Designing an antibody Fv against the CS domain of NudC domain-containing protein 2

The target was the CS domain of mouse NudC domain-containing protein 2.

Target sequence: CGTPWGQWYQTLEEVFIEVQVPPGTRAQDIQCGLQSRHVALAVGGREILKGKLFDSTIADEGTWTLEDRKMVRIVLTKTKRDAANCWTSLL

Starting Fv, with heavy (H:) and light (L:) chains each numbered sequentially: VH: QITLKESGPTLVKPTQTLTLTCTFSGFSLSTDKVDVSWIRQPPGKALEWLASIQDNDNKVYNPSLKSRLTVTKDTSKNQVVLTMTNMDPVDTATYYCAREESTGFDYWGQGTLVTVSS VL: DIQMTQSPSSLSTSVGDRVTITCRASQDVFRYLAWYQQKPGKAPKLLIYDASTLQSGVASRFSGSGSGTDFTFTISSLQPEDVATYFCQQGKDDVFTFGQGTKLEIK

Predicted starting complex, target first:
Amino acid sequence: CGTPWGQWYQTLEEVFIEVQVPPGTRAQDIQCGLQSRHVALAVGGREILKGKLFDSTIADEGTWTLEDRKMVRIVLTKTKRDAANCWTSLL
Amino acid sequence: QITLKESGPTLVKPTQTLTLTCTFSGFSLSTDKVDVSWIRQPPGKALEWLASIQDNDNKVYNPSLKSRLTVTKDTSKNQVVLTMTNMDPVDTATYYCAREESTGFDYWGQGTLVTVSS
Amino acid sequence: DIQMTQSPSSLSTSVGDRVTITCRASQDVFRYLAWYQQKPGKAPKLLIYDASTLQSGVASRFSGSGSGTDFTFTISSLQPEDVATYFCQQGKDDVFTFGQGTKLEIK
């Protein structure tokens, strides 16, 4: 799914959030909060993404990385892995 | 216009089970994406969060009290119910229900004082 | 369990003074911190959420700042109606812990 800041997509087990960031962005410029039901991402103090997730994730398994393409990639693990529980929105 | 109201017994004997009900008006548990929590405050002491039930029916409990707590909701009645087993005099407190829409509790009930005494 | 330590435990000052209250979390809570006002016999009232966002209908003299482990709450010019106990609350991982409170009085 495309968004103004990038894209998100999912598998049966995981949710992926990919956010474009300015060239030269460093990991220390990134403020990322990952919780079971909430996500927040700011880059250089500018809020990109913040809200209540569609469904619960496993808080201890959420991660983010700054990728070579100047992209922040967030990976969340769903608590419900049934095909009937496919996320219809990110937030 | 948004109100939350706690109801239930005000006096409970040690070892008994406490059941409290929170009734909501001005918003809907079935259509609004809000979480509801139970929070208590012993007289003169800090607030202590007990349990939450989320809009997706996920339940979260205070780890130190988890074995004693159950939270459920009845969307048809617009109610949330807390059950706390094996009550003790140290559990004497004002019990609140509260709503969270963002990352804070924006609406609270008036609270109900529950006294645990023989 | 994330412990919240508030300082000071009580404060007595004059109308018009600037008031500063701090909270320290035992672990990084990002920006998941709220501030409440509680008057005797009443439920807490939310003033600030997400560390620095003012709740709708709350006077602009109240403000908050911080992230991670160190947070500050400020009343820019104390008013008589601000006599109350103030609490911080963290909400990381949908588990909530409250500070012990700061009792604010007017001299």
């Amino acid at each position: 799914c495309g968004t103004p800041w990038g894209q998100w997509y999912q598998t049966l087990e995981e949710v992926f959030i990919e956010v474009q960031v300015p060239p030269g962005t460093r990991a220390q410029d990134i403020q990322c909060g990952l919780q079971s039901r909430h996500v927040a991402l700011a880059v250089g103090g500018r809020e990109i993404l913040k809200g209540k997730l569609f469904d619960s994730t496993i808080a201890d398994e959420g991660t983010w990385t700054l990728e070579d393409r100047k992209m922040v990639r967030i990976v969340l693990t769903k608590t419900k892995r049934d095909a009937a529980n496919c996320w219809t929105s990110l937030l | 216009q948004i109100t939350l109201k706690e109801s239930g017994p005000t006096l409970v004997k040690p070892t008994q089970t406490l059941t409290l009900t929170c009734t909501f008006s001005g918003f809907s548990l079935s259509t609004d994406k809000v979480d509801v929590s139970w929070i208590r405050q012993p007289p003169g002491k800090a607030l202590e969060w007990l349990a939450s039930i989320q809009d997706n029916d996920n339940k979260v409990y205070n780890p130190s009290l988890k074995s004693r707590l159950t939270v459920t909701k009845d969307t048809s009645k617009n109610q949330v119910v807390l059950t706390m087993t094996n009550m003790d005099p140290v559990d004497t407190a004002t019990y609140y229900c509260a709503r969270e829409e963002s990352t804070g509790f924006d609406y609270w009930g008036q609270g109900t004082l529950v006294t645990v005494s023989s | 369990d994330i412990q919240m330590t508030q300082s000071p435990s009580s404060l007595s000052t004059s109308v018009g003074d600037r008031v500063t209250i701090t909270c320290r979390a035992s672990q990084d809570v990002f920006r998941y911190l709220a501030w409440y006002q509680q008057k005797p016999g009443k439920a807490p009232k939310l003033l600030i959420y997400d560390a620095s966002t003012l709740q709708s209908g709350v006077a602009s003299r109240f403000s908050g700042s911080g992230s991670g482990t160190d947070f500050t709450f400020t009343i820019s010019s104390l008013q008589p109606e601000d006599v109350a106990t103030y609490f911080c609350q963290q909400g990381k991982d949908d588990v909530f812990t409250f500070g012990q409170g700061t009792k604010l009085e007017i001299k």

Every structure and binding outcome here was predicted from a modelled interface, and none was measured.

Mutant 1. The edit L:Val95Leu enlarged a CDR-L3 residue that had no stable contact with the target. Predicted binding was about level with the reference (the best design so far, here the starting Fv), and the edit was dropped. Leucine found no lasting contact either, which probably explained the result, despite small shifts around H:Lys33 and H:Gln54.

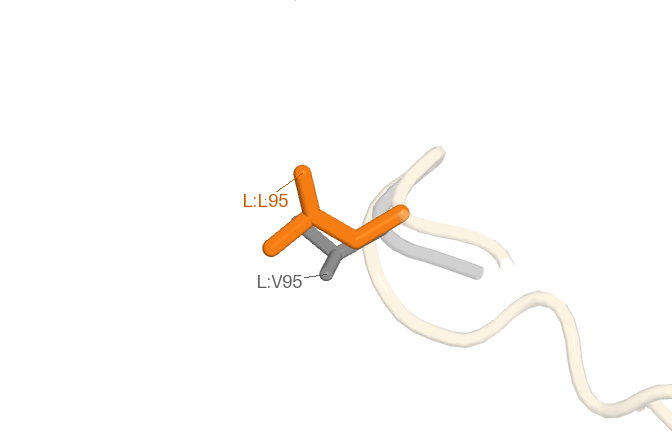
L:Val95Leu, with the old side chain gray and the new one orange; target residues, blue in close-ups, are too distant to be drawn here. Only one of the repeated predictions is pictured each time, with dashes for its possible hydrogen bonds; some don't hold up in repeat predictions, and the text doesn't count them.

Mutant 2. H:Ser102Arg in CDR-H3 came with L:Tyr32Trp in CDR-L1. The serine had grazed target His38, while the tyrosine lay against target Gly33 and Gln35 and hydrogen-bonded to the Gly33 backbone. The pair seemed to help predicted binding and became the reference. The tryptophan covered target Gly33, Gln35, His38 and Ala40 and hydrogen-bonded to Gln35, whereas the arginine held no steady contact. A broad indole plausibly suited the strand surface left open by glycine, though this mutant alone could not separate the edits.

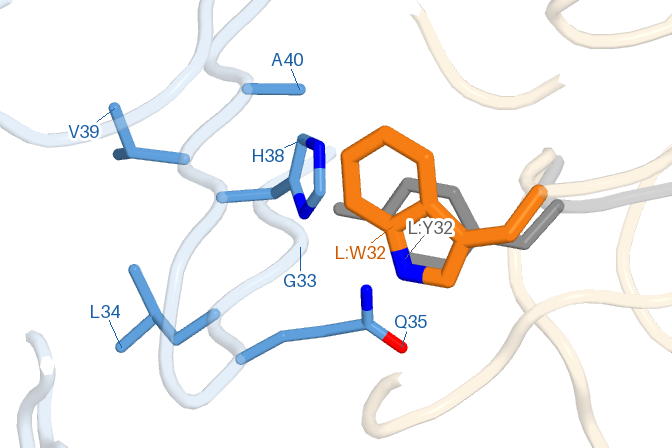
L:Tyr32Trp with target Gly33, Leu34, Gln35, His38, Val39 and Ala40.

Mutant 3. L:Lys92Tyr replaced a CDR-L3 lysine that only brushed target Gln35. This binder was predicted to underperform the reference and was set aside. The backbones of L:Tyr92 and L:Gly91 bonded to target Gln35, but L:Asp93 lost that bond, and L:Trp32 shifted from target Ala40 to Leu34. The bulky ring may have unsettled the loop, although these exchanges gave no clear explanation.

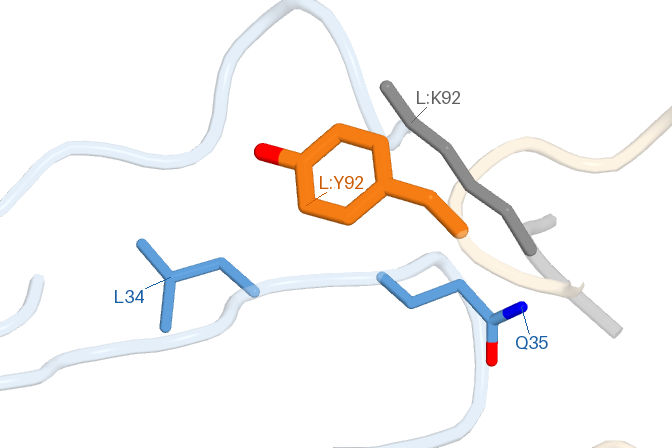
L:Lys92Tyr with target Leu34 and Gln35.

Mutant 4. L:Trp32Tyr reverted the indole that covered target Gly33, Gln35, His38 and Ala40. In the modelled complex this was an affinity-reducing change, so tryptophan stayed. Tyrosine regained its bond to the target Gly33 backbone but no longer covered His38 or Ala40. Because H:Arg102 remained, this comparison isolated the benefit of tryptophan, which probably came from its wider surface.

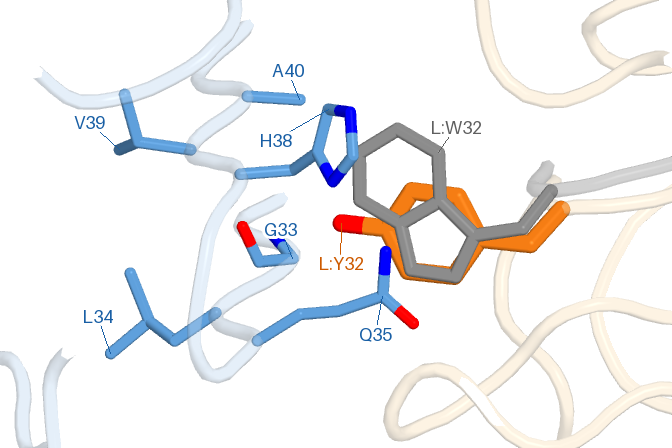
L:Trp32Tyr with target Gly33, Leu34, Gln35, His38, Val39 and Ala40.

Mutant 5. L:Gly91Ser added a side chain to a CDR-L3 residue in marginal contact with target Gln35. The prediction put it roughly on par with the reference, and glycine was retained. The serine backbone bonded to target Gln35 while the L:Asp93 backbone let go, apparently an even trade.

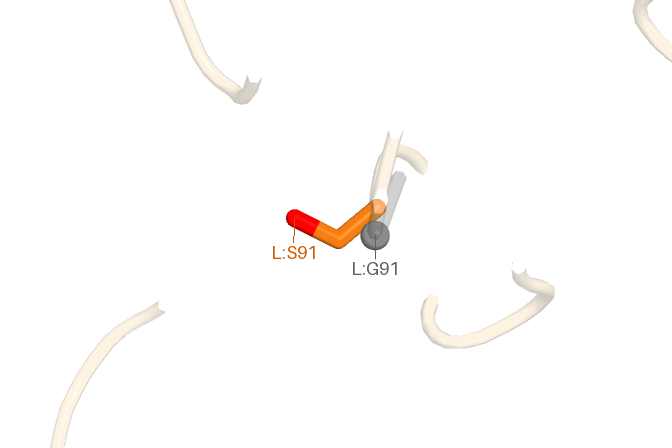
L:Gly91Ser, with no target residue near enough to be drawn.

Mutant 6. H:Asn56Trp altered a CDR-H2 residue that hydrogen-bonded to target Arg37, Asp55 and Ser56 and, through its backbone, Lys80. The change seemed to do little to predicted binding and was not kept. Tryptophan rested on target Phe54 and Asp55, bonded to the Phe54 backbone and preserved the Lys80 link. This packing may have offset the lost polar contacts, which included the salt bridge from H:Asp55 to target Lys52.

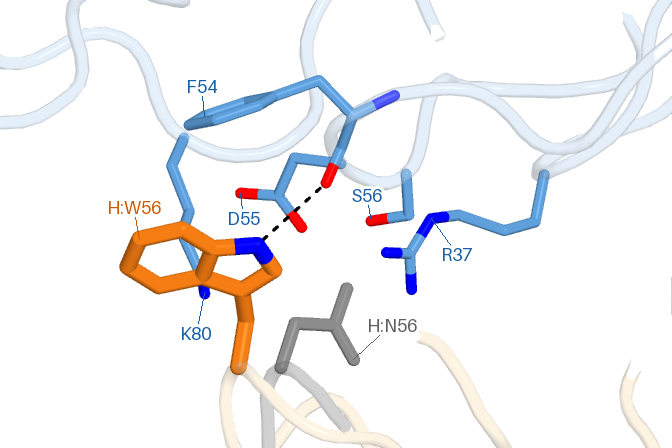
H:Asn56Trp with target Arg37, Phe54, Asp55, Ser56 and Lys80.

Mutant 7. H:Asn56Trp was paired with L:Asp93Tyr, replacing both that hydrogen-bonding asparagine and a CDR-L3 aspartate whose backbone bonded to target Gln35. The binder was predicted to fall far short of the reference and was discarded. It could not be placed reliably on the target, so no contacts could be read. Since H:Asn56Trp alone had been neutral, suspicion fell on L:Asp93Tyr or on the combination.

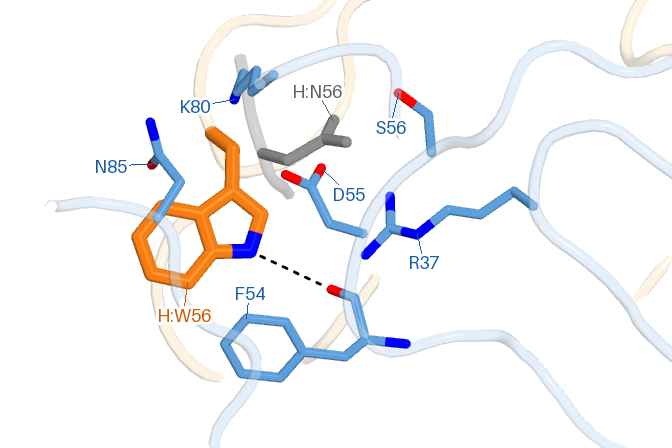
H:Asn56Trp with target Arg37, Phe54, Asp55, Ser56, Lys80 and Asn85.

Mutant 8. L:Lys92Asn shortened and neutralized the lysine at the edge of target Gln35. The edit was computed to be about affinity-neutral and was not carried forward. Asparagine also just skimmed that glutamine, whose hydrogen bond to the binder backbone passed from L:Asp93 to L:Gly91. The positive charge thus appeared dispensable, and a small polar residue seemed easier to accommodate than tyrosine.

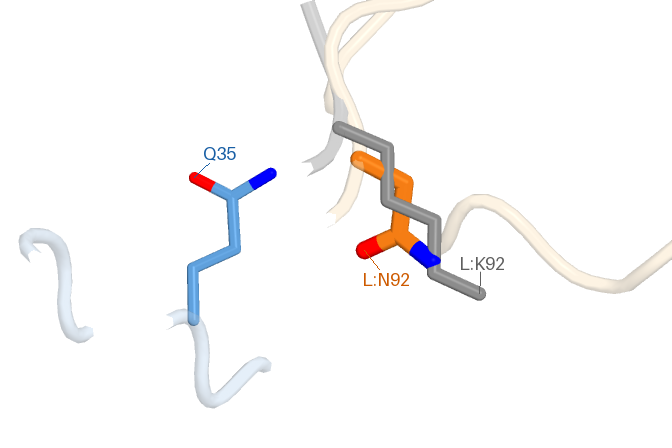
L:Lys92Asn with target Gln35.

Mutant 9. H:Gly104Ala added a methyl group at a CDR-H3 position with no persistent target contact. The binder was predicted to be tighter than the reference and replaced it. Alanine made no steady contact either, but the backbones of L:Gly91 and L:Asp94 gained bonds to target Gln35, and L:Trp32 moved from target Ala40 to Leu34. Similar shifts had occurred in mutant 3, so contacts alone did not explain the gain. Alanine may have stiffened the loop, since it permits fewer backbone conformations than glycine.

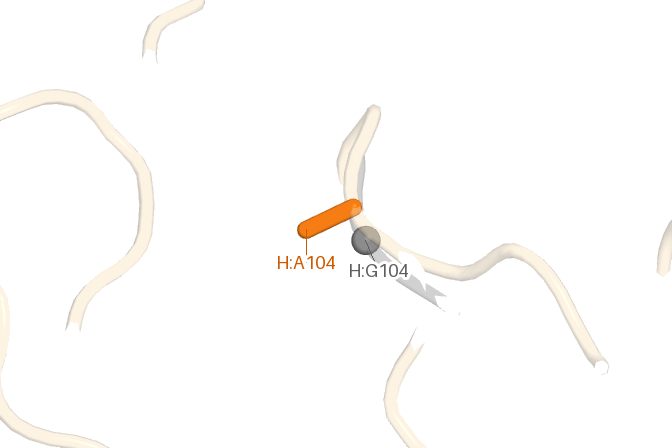
H:Gly104Ala, with no target residue near enough to be drawn.

Mutant 10. L:Trp32Leu put a branched aliphatic side chain in place of the ring lying across target Gly33, Leu34 and Gln35. The change seemed to hurt predicted binding badly and was rejected. No trustworthy arrangement of the complex emerged. Hydrophobicity alone was apparently no substitute for a flat aromatic face.

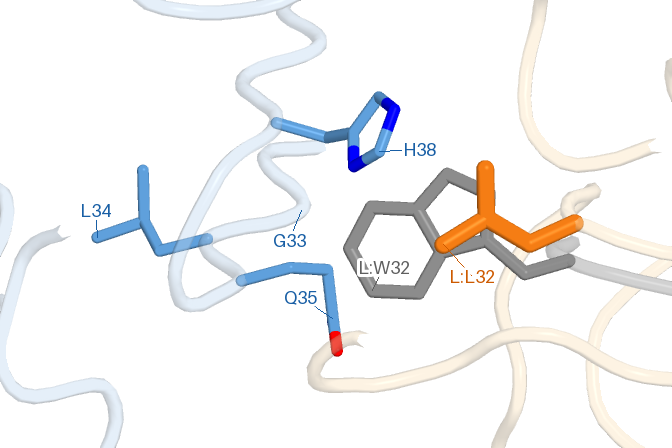
L:Trp32Leu with target Gly33, Leu34, Gln35 and His38.

Mutant 11. H:Gln54Asp placed a negative charge in CDR-H2, where glutamine had hydrogen-bonded to target Arg37. This binder was predicted to outbind the reference and took its place. The aspartate formed a salt bridge with target Arg37, which probably outweighed repulsion from the nearby target Asp55. H:Asn56 also gave up target Ser56 for bonds to Lys80 and the Phe54 backbone, while L:Asp93 and L:Asp94 lost their backbone bonds to target Gln35.

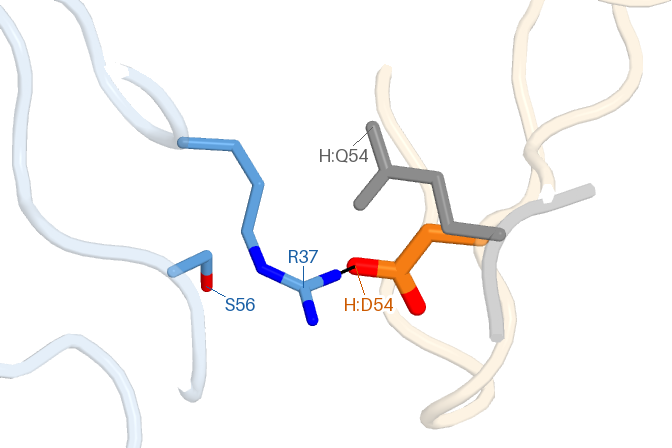
H:Gln54Asp with target Arg37 and Ser56.

Mutant 12. H:Asn58Arg in CDR-H2 came with H:Arg102Thr. The asparagine had hydrogen-bonded to target Asp55, Ser56 and Lys80, and H:Arg102 had only grazed target His38. Together the edits were modelled as roughly affinity-neutral, and neither was kept. H:Arg58 lay against target Ser56 and bonded to it, while H:Thr102 remained peripheral. H:Asp55 lost its salt bridge to target Lys52, perhaps balanced by new hydrogen bonds from H:Lys33 and H:Glu101.

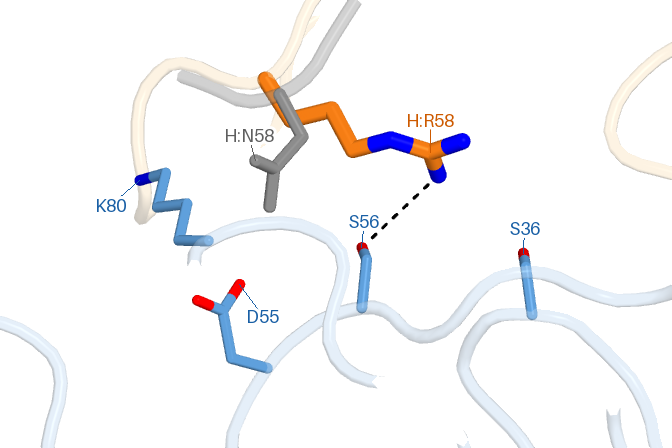
H:Asn58Arg with target Ser36, Asp55, Ser56 and Lys80.

Mutant 13. H:Asp54His and H:Asn56Ser replaced the aspartate paired with target Arg37 and the asparagine bonded to target Phe54, Asp55 and Lys80. Predicted binding was far looser than for the reference, which stood. Histidine leaned on target Arg37 and bonded to Ser56, while the new serine kept the target Asp55 and Lys80 bonds but not the one to Phe54. H:Asp35 gained a salt bridge to target Arg37, but H:Asp55 and H:Asn58 lost polar contacts. Removing the H:Asp54 charge probably contributed, though the edits were not tested separately.

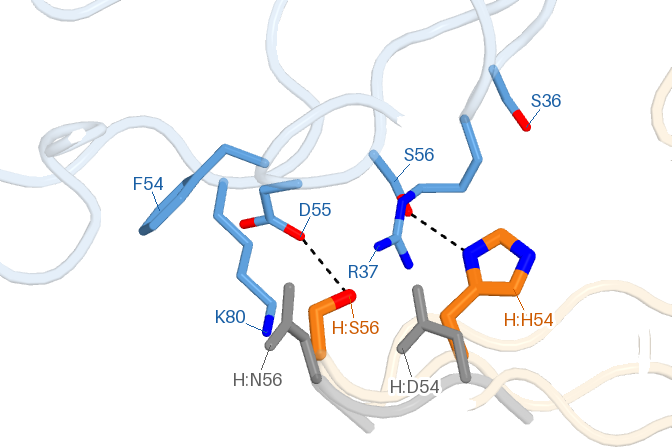
H:Asp54His and H:Asn56Ser with target Ser36, Arg37, Phe54, Asp55, Ser56 and Lys80.

Mutant 14. H:Asn58Gln added a methylene to the side chain bonded to target Asp55, Ser56 and Lys80. The change appeared to weaken modelled binding and was dropped. Glutamine lost those bonds and settled against target Thr79, suggesting that its amide was misplaced. Length alone may not have been the problem, since the longer arginine in mutant 12 had still bonded to target Ser56.

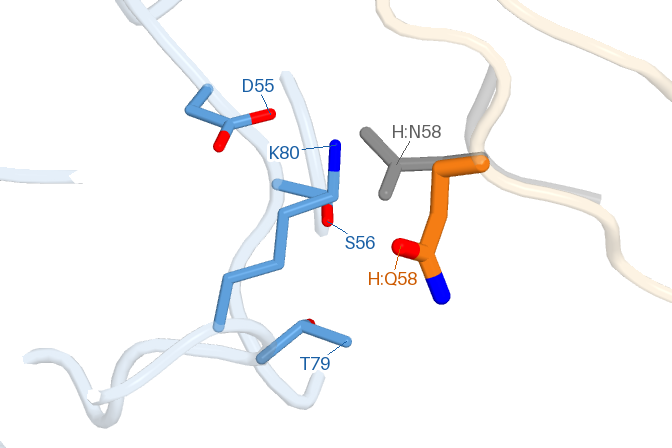
H:Asn58Gln with target Asp55, Ser56, Thr79 and Lys80.

Mutant 15. L:Trp32Gln substituted a flexible polar side chain for the indole, which now spanned target Gly33, Leu34, Gln35 and His38. The binder was expected to underperform the reference by a wide margin and was not kept. Glutamine packed only against target Gln35, and H:Asp55 and H:Asn58 lost polar contacts as well. As with leucine, the missing aromatic face was the likely cause.

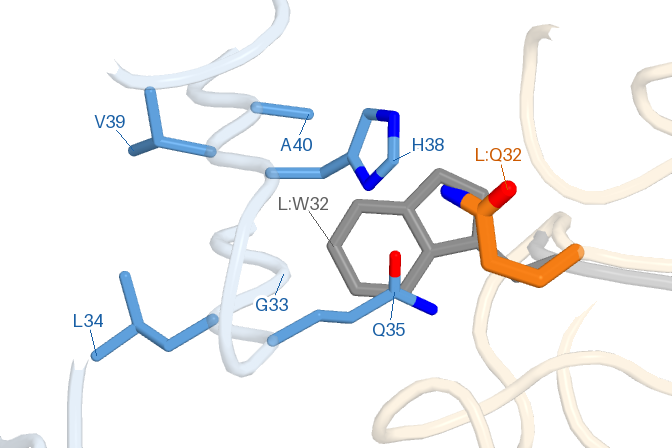
L:Trp32Gln with target Gly33, Leu34, Gln35, His38, Val39 and Ala40.

Mutant 16. L:Lys92Leu and L:Asp94Leu replaced CDR-L3 residues that hydrogen-bonded to the target Leu34 backbone and to target Ser36, respectively. The pair was computed to reduce affinity, leaving the reference unchanged. L:Leu92 scarcely reached target Leu34 and Gln35, and L:Leu94 rested against Ser36. Nonpolar contact probably failed to repay the lost hydrogen bonds, but neither edit could be blamed individually.

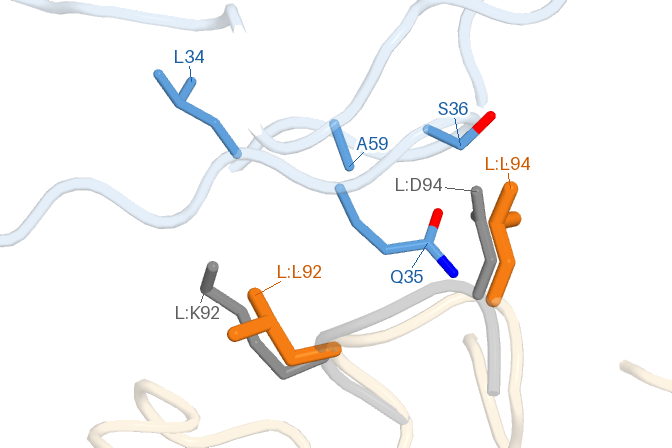
L:Lys92Leu and L:Asp94Leu with target Leu34, Gln35, Ser36 and Ala59.

The best design overall was mutant 11, carrying H:Gln54Asp, H:Ser102Arg, H:Gly104Ala and L:Tyr32Trp. It was predicted to bind far better than the starting Fv, and its interface was modelled with confidence.

Final sequence: VH: QITLKESGPTLVKPTQTLTLTCTFSGFSLSTDKVDVSWIRQPPGKALEWLASIDDNDNKVYNPSLKSRLTVTKDTSKNQVVLTMTNMDPVDTATYYCAREERTAFDYWGQGTLVTVSS VL: DIQMTQSPSSLSTSVGDRVTITCRASQDVFRWLAWYQQKPGKAPKLLIYDASTLQSGVASRFSGSGSGTDFTFTISSLQPEDVATYFCQQGKDDVFTFGQGTKLEIK

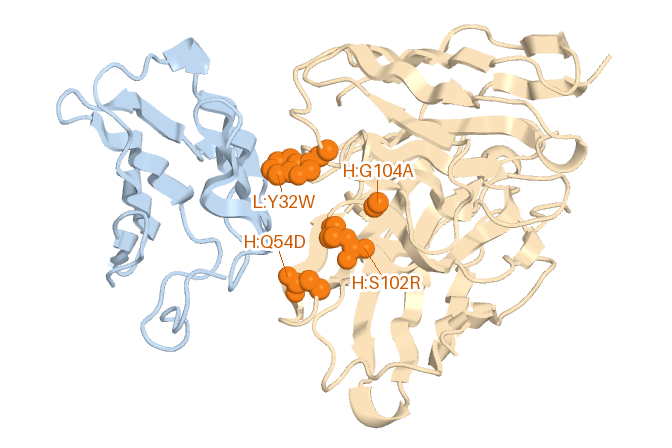
The whole final complex, with the target pale blue, the binder pale orange and side chains that differ from the start as orange spheres.

Against this target, the predictions favored a broad aromatic residue at L:32, over the strand from target Gly33 to Gln35. Tryptophan did better than tyrosine, and far better than leucine or glutamine. They also favored acidic residues facing the target's basic ones, most clearly H:Asp54 opposite Arg37. H:Asp35, H:Asp55 and L:Asp50 formed further salt bridges among target Arg37, Lys50 and Lys52, and L:Phe30 added strand packing, but these positions were never varied.

Around this core, the predictions favored asparagine at H:58 for its hydrogen bonds and alanine at H:104, probably for an indirect effect. H:56 accepted asparagine or tryptophan, and H:102 showed no clear need for arginine. They argued against glutamine at H:58, the pairing of H:His54 with H:Ser56, and bulky aromatic or nonpolar residues from L:92 to L:94, although much of that last evidence came from paired edits.